Interviewer: How does a small helical binder grip a mostly hydrophobic sheet edged with charged residues? The target is the cell division protein SepF from a Candidatus Aenigmatarchaeota archaeon: MFGFFKRKKEEEKKEEEFVEIDESLLSESKKLNVRIESLKNFADTERIQNLIREGNIVFLRIKELKDKDLTELKRSVDKLKKTIIAMNGDIVGIGDDLLVICPSFARIHRG

The starting minibinder is: SSDTLTREEFKRIMSKMFSPSSFEKLSDSVIVAFLAMGAKYKEDGVEQSAEALEKKLSGMSVEEKREYMEKTMKQLGFDDFDLQ

Folding the sequences together gives this model.
Amino acid sequence: MFGFFKRKKEEEKKEEEFVEIDESLLSESKKLNVRIESLKNFADTERIQNLIREGNIVFLRIKELKDKDLTELKRSVDKLKKTIIAMNGDIVGIGDDLLVICPSFARIHRG
Amino acid sequence: SSDTLTREEFKRIMSKMFSPSSFEKLSDSVIVAFLAMGAKYKEDGVEQSAEALEKKLSGMSVEEKREYMEKTMKQLGFDDFDLQ
Repeated sequence: MFGFFKRKKEEEKKEEEFVEIDESLLSESKKLNVRIESLKNFADTERIQNLIREGNIVFLRIKELKDKDLTELKRSVDKLKKTIIAMNGDIVGIGDDLLVICPSFARIHRG
Repeated sequence: SSDTLTREEFKRIMSKMFSPSSFEKLSDSVIVAFLAMGAKYKEDGVEQSAEALEKKLSGMSVEEKREYMEKTMKQLGFDDFDLQ
């Protein structure tokens, strides 16, 4: 019951992991889409939420709105957080300039 | 307004993400987001599945993820990252 084809058990040498992209990482069902957007007013929250529902990852510039109307920024971010969390997505701030918003693809297998 | 990040803008954002105080707190999904954005600067246009990347990352410790990110971004042409 041996493969008798020469068993190809490779020992993983922790030597150098320069294989940054395994050969079989290509998606067969869904291509990863990344969008860069700017949050200019509260109404933009609906547009960003729709992009996430469509499976896009969004890098959202927030500095312009922060500099012009901090109260509106806070309302907008609160709305985004509530919606993104309800969709099992993720939203995180990087510095004070950017939000990174991800759809739920990372949590589907938790079941 | 700009609808793309310049390479230099992305480099500065990654430097903030890779700081010792920030990286530990990033979810695998955010790490996938940065890997995907970095890949857009690659000339050959190799595409990756978000699911495959997250599966790969889920088997790594935080330190292994940092090393993977650093090496991958280096190969994508973003050389001067030093994780502490």

Designer: It lays its second helix across the target's I57, F59 and V100, with polar contacts at the rim. Every structure and binding change here is computed from modelled interfaces, not measured.

Interviewer: What does the opening round, I13->V/M37->S, do?

Designer: It is predicted to weaken binding. Binder I13 rests against target L98, and binder M37 spans target V34, I36 and F59. The variant has no reliable pose, but shrinking both probably uncovers hydrophobic surface.

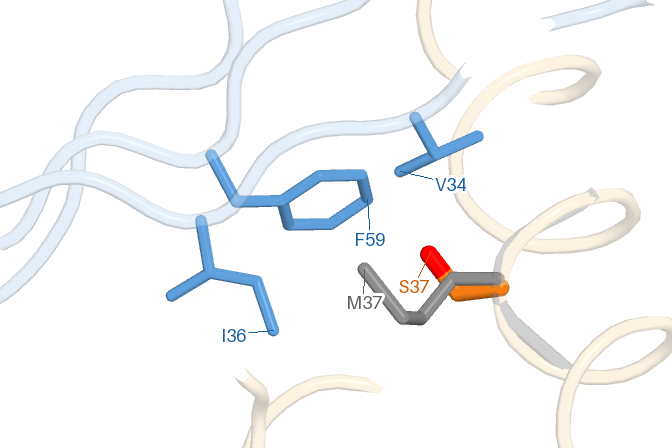
M37->S by target V34, I36 and F59, overlaid on the earlier pose, with the old side chain gray, the new orange and the target blue. These views use one predicted model apiece and draw its polar contacts as dashes; the discussion ignores those that don't recur across predictions.

Interviewer: And S1->N/A33->L?

Designer: That comes out behind in the prediction, with an uncertain placement. Binder S1 only grazes the target, whereas A33 sits against target I57 and F59, where leucine may not fit.

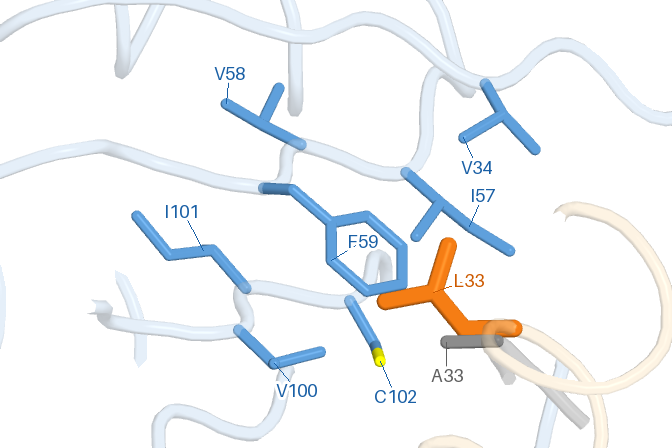
A33->L near target I57, F59 and V100, overlaid on the earlier pose.

Interviewer: What about M37->P/Q48->E?

Designer: Predicted binding weakens, and the pose is unresolved. Proline removes the methionine's reach and may distort the second helix. Glutamate also puts a charge where binder Q48 meets target I21.

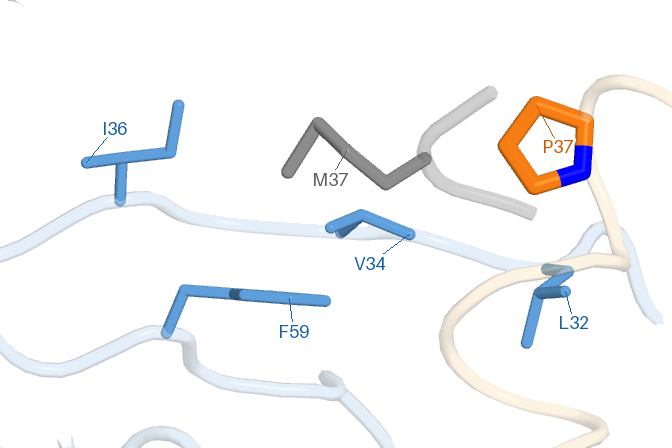
M37->P by target L32, V34, I36 and F59, overlaid on the earlier pose.

Interviewer: K40->F/Q75->K?

Designer: The prediction is about level, so the incumbent stays. Binder K40 leans on target V34, and binder Q75 has no lasting contact. A ring might replace lysine's hydrocarbon stem, but without a trustworthy pose that is speculation.

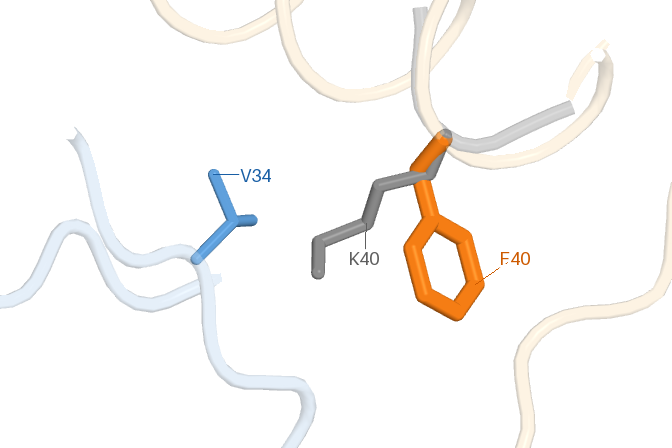
K40->F beside target V34, overlaid on the earlier pose.

Interviewer: How does F34->R/S49->V fare?

Designer: It falls behind in the prediction, with no dependable pose. Binder F34 nestles among target F59, I94 and V100, probably a costly place for a charge. Binder S49 only brushes target L26.

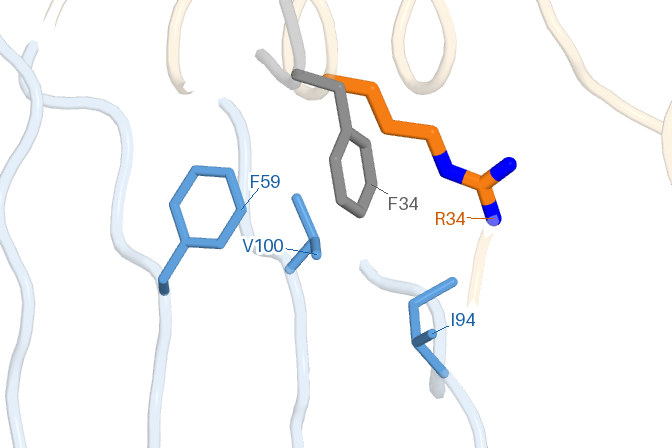
F34->R among target F59, I94 and V100, overlaid on the earlier pose.

Interviewer: And V32->W/Y68->K?

Designer: The pair is predicted to weaken binding, and its placement is unclear. Binder V32 meets target F105, where tryptophan may be too bulky. Binder Y68 makes no consistent target contact, though replacing it could disturb the fold.

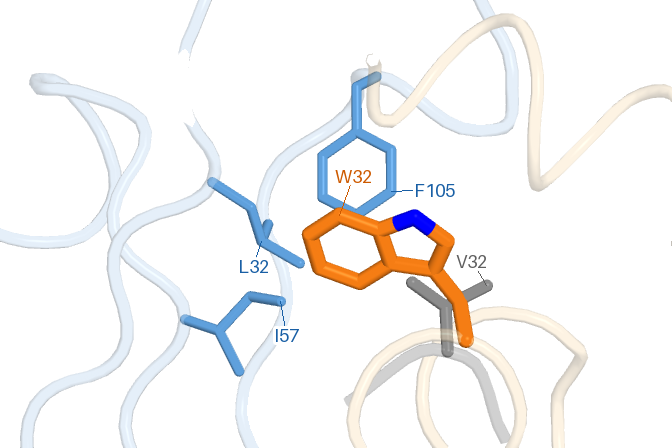
V32->W near target L32, I57 and F105, overlaid on the earlier pose.

Interviewer: What happens with D3->N/I13->L?

Designer: It comes out ahead in the prediction and becomes the incumbent. Binder L13 keeps target L98 and adds I94, perhaps because leucine branches farther from the backbone. Binder N3 only skims the target. The pose also moves, bringing binder S29 against target F105, so the credit is hard to assign.

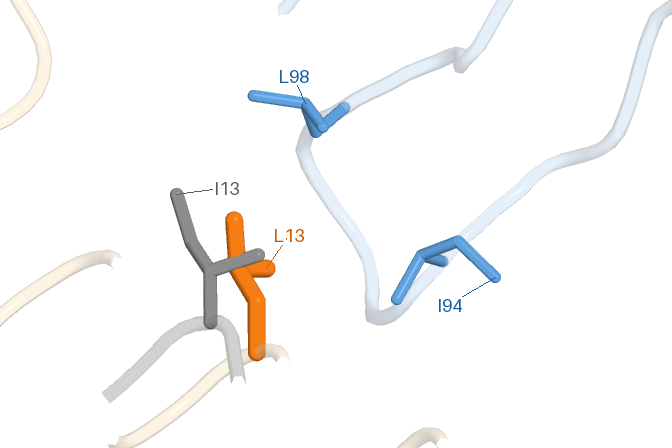
I13->L against target I94 and L98.

Interviewer: Then L13->I/V32->A?

Designer: Predicted binding weakens sharply, leaving no credible pose. The reversion presumably gives up target I94, while alanine offers target F105 less surface than valine does.

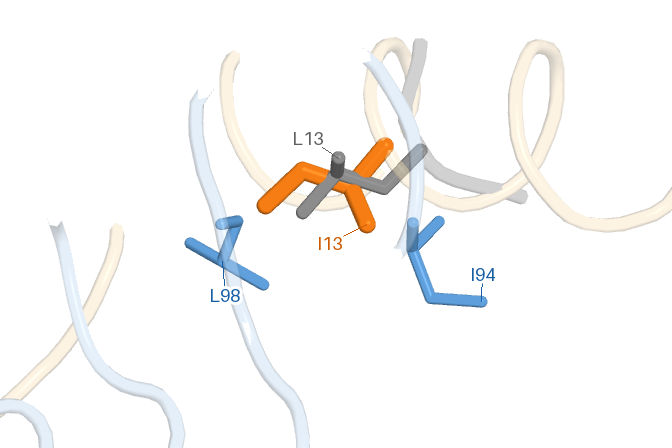
L13->I by target I94 and L98, overlaid on the earlier pose.

Interviewer: L5->E/A50->Q?

Designer: This lands far behind in the prediction. Binder L5 covers target I36, and binder A50 tucks against target L32 and F105. The new arrangement is uncertain, but both mutations bring polar groups to greasy surfaces, where shedding water is probably expensive.

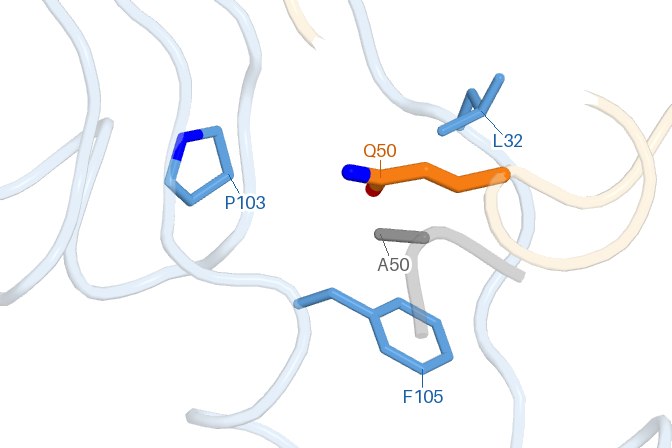
A50->Q near target L32, P103 and F105.

Interviewer: What of V30->M/A50->V?

Designer: Predicted binding is essentially unchanged, and neither is kept. Binder M30 extends beyond target V92 to D90, I91, V100 and C102, and binder V50 keeps alanine's partners. Binder A33 loses target F59, however, which may offset the extra coverage.

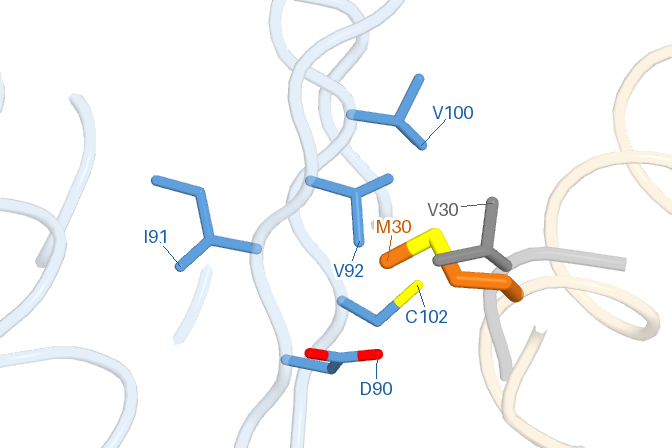
V30->M among target D90, I91, V92, V100 and C102.

Interviewer: And E54->Q/Y68->K?

Designer: It is predicted to weaken binding greatly, with no settled pose. Binder E54 lies against target F105, and glutamine is nearly the same size, so the contacts explain little. Y68->K features in both this loss and an earlier one, but never alone.

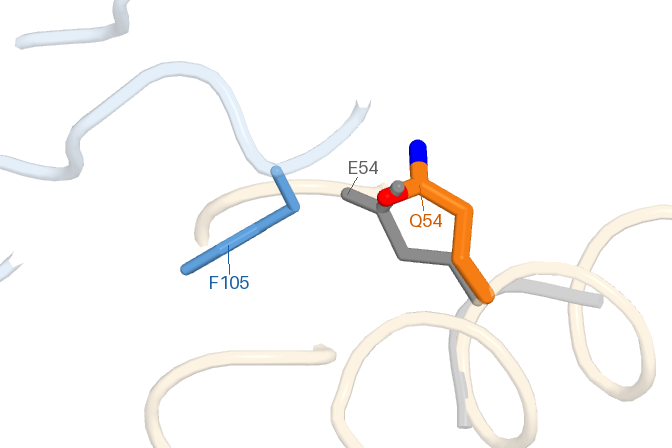
E54->Q beside target F105, overlaid on the earlier pose.

Interviewer: How about S29->L/A36->Q?

Designer: This comes out far ahead in the prediction and takes over as incumbent. Binder S29 touches target C102 and F105; leucine keeps both and adds G89, D90 and S104, plausibly filling space that serine leaves open. Binder residue 36 trades target L32 for V34. The pose shifts too, so leucine cannot claim the whole gain.

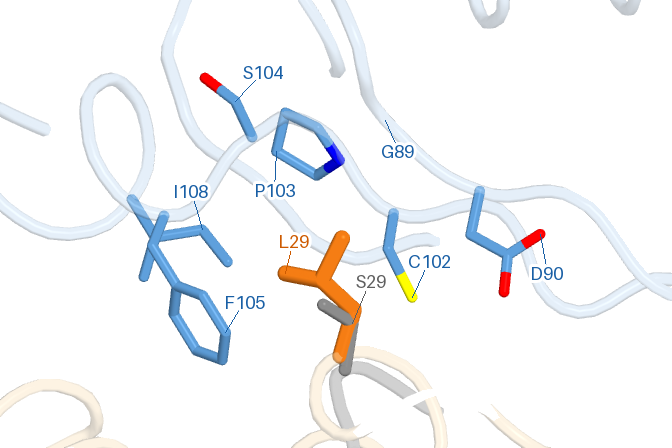
S29->L among target G89, D90, C102, S104 and F105.

Interviewer: F34->T/E47->T?

Designer: Binding is predicted to weaken substantially. Binder T34 holds none of the ring's partners, target F59, I94 and V100, and binder residue 47 leaves target L32 to graze L25. Binder L13 reaches target F59 in the altered pose, apparently without making up the loss.

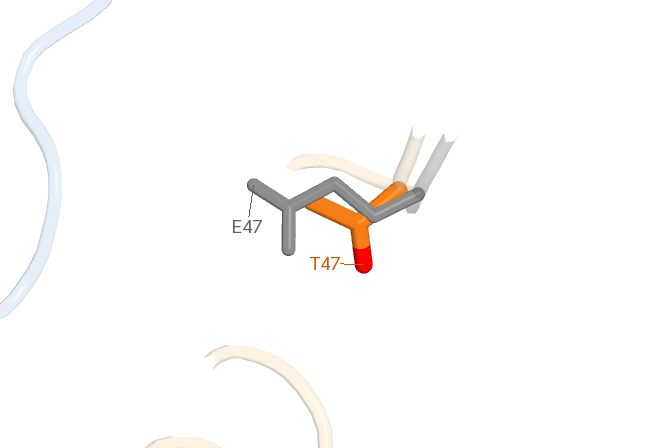
E47->T, with the old binder overlaid on the new pose and no target residue near enough to draw.

Interviewer: What does M17->A/V62->I do?

Designer: It is predicted to strengthen binding, and both mutations carry forward. Binder M17 has no stable target contact, yet alanine meets target I94, perhaps by letting the first helix approach more closely. Binder residue 62 stays off the interface. As the pose adjusts, binder Q36 gains target I57, and binder A50 and E51 gain target F105, while some other contacts lapse.

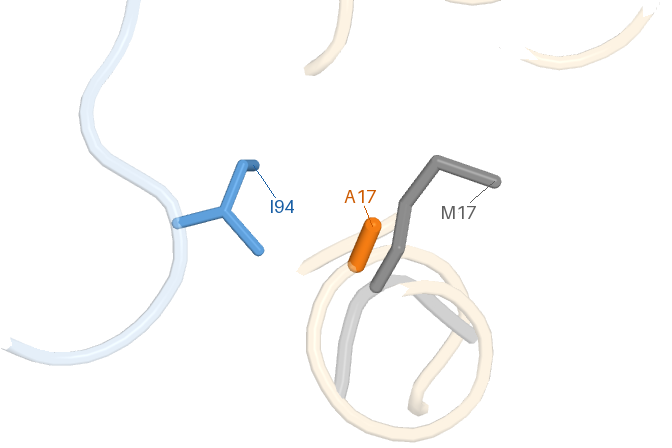
M17->A beside target I94, with the old binder overlaid on the new pose.

Interviewer: And S22->T/V32->A?

Designer: The prediction puts it far behind. Binder T22 merely brushes target I94, while binder A32 loses target F105. In the shifted pose, binder L29 also lets go of target G89, D90 and F105. Both rounds with V32->A bring large predicted losses, suggesting that valine supports this patch, although neither isolates it.

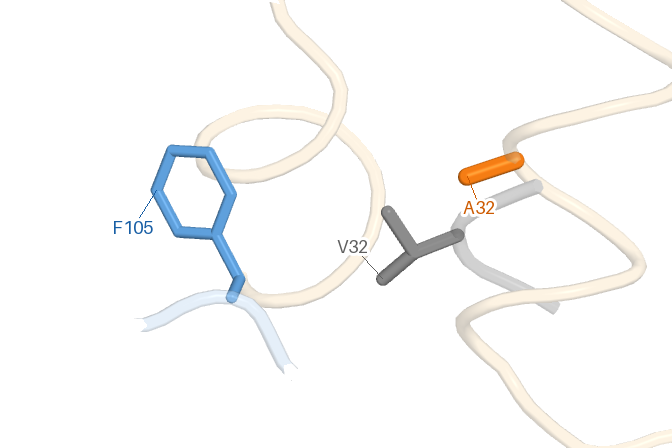
V32->A beside target F105.

Interviewer: A17->E/Y41->E?

Designer: Predicted binding weakens markedly. Binder E17 keeps target I94 and hydrogen-bonds to the backbone of target G95, while binder residue 41 remains out of steady contact. But the pose moves, separating binder L13, F34 and Q36 from target L98, V100 and I57, respectively. The new bond probably cannot repay that lost packing.

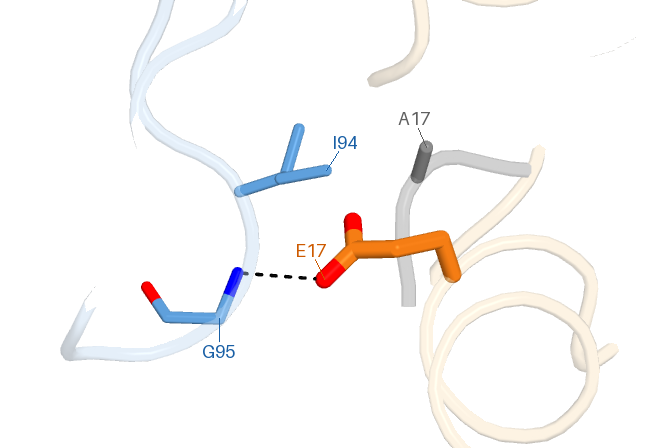
A17->E by target I94 and G95.

Interviewer: Which design stands best overall?

Designer: The one carrying D3->N/I13->L/M17->A/S29->L/A36->Q/V62->I. It comes out far ahead of the start in the prediction, with a confidently modelled interface: SSNTLTREEFKRLMSKAFSPSSFEKLSDLVIVAFLQMGAKYKEDGVEQSAEALEKKLSGMSIEEKREYMEKTMKQLGFDDFDLQ

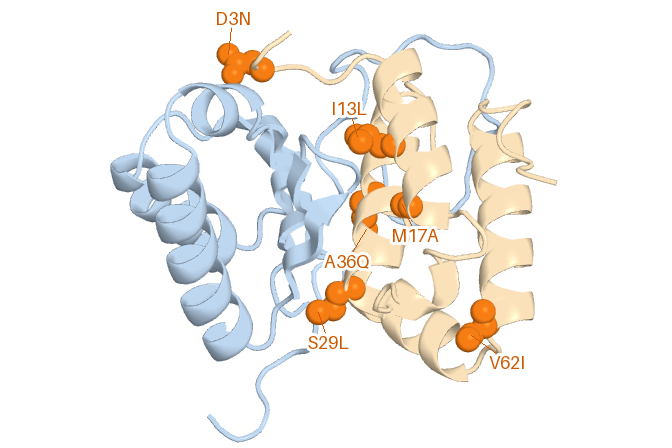
The final complex, with the target pale blue, the binder pale orange and side chains that differ from the start as orange spheres.

Interviewer: So what does this target want from a binder?

Designer: The predictions favor closely fitted hydrophobic side chains, though paired mutations make each preference an inference. At the center, they favor binder F34 against target F59, I94 and V100, a long nonpolar M37 across target V34, I36 and F59, and a small A33 over target I57 and F59. Around target F105, they favor binder L29, V32 and alanine or valine at 50. Binder L13 and A17 suit target I94, and binder L5 covers target I36.

At the rim, the final model has salt bridges from binder E9 to target R61 and binder E51 to target R107, plus a hydrogen bond from binder S27 to target D90.

The predictions disfavor charged or polar replacements at binder positions 5, 17, 34, 37 and 50, proline in the second helix, extra bulk at 33, and either tryptophan or alanine at 32. They favor added contacts when the central packing survives.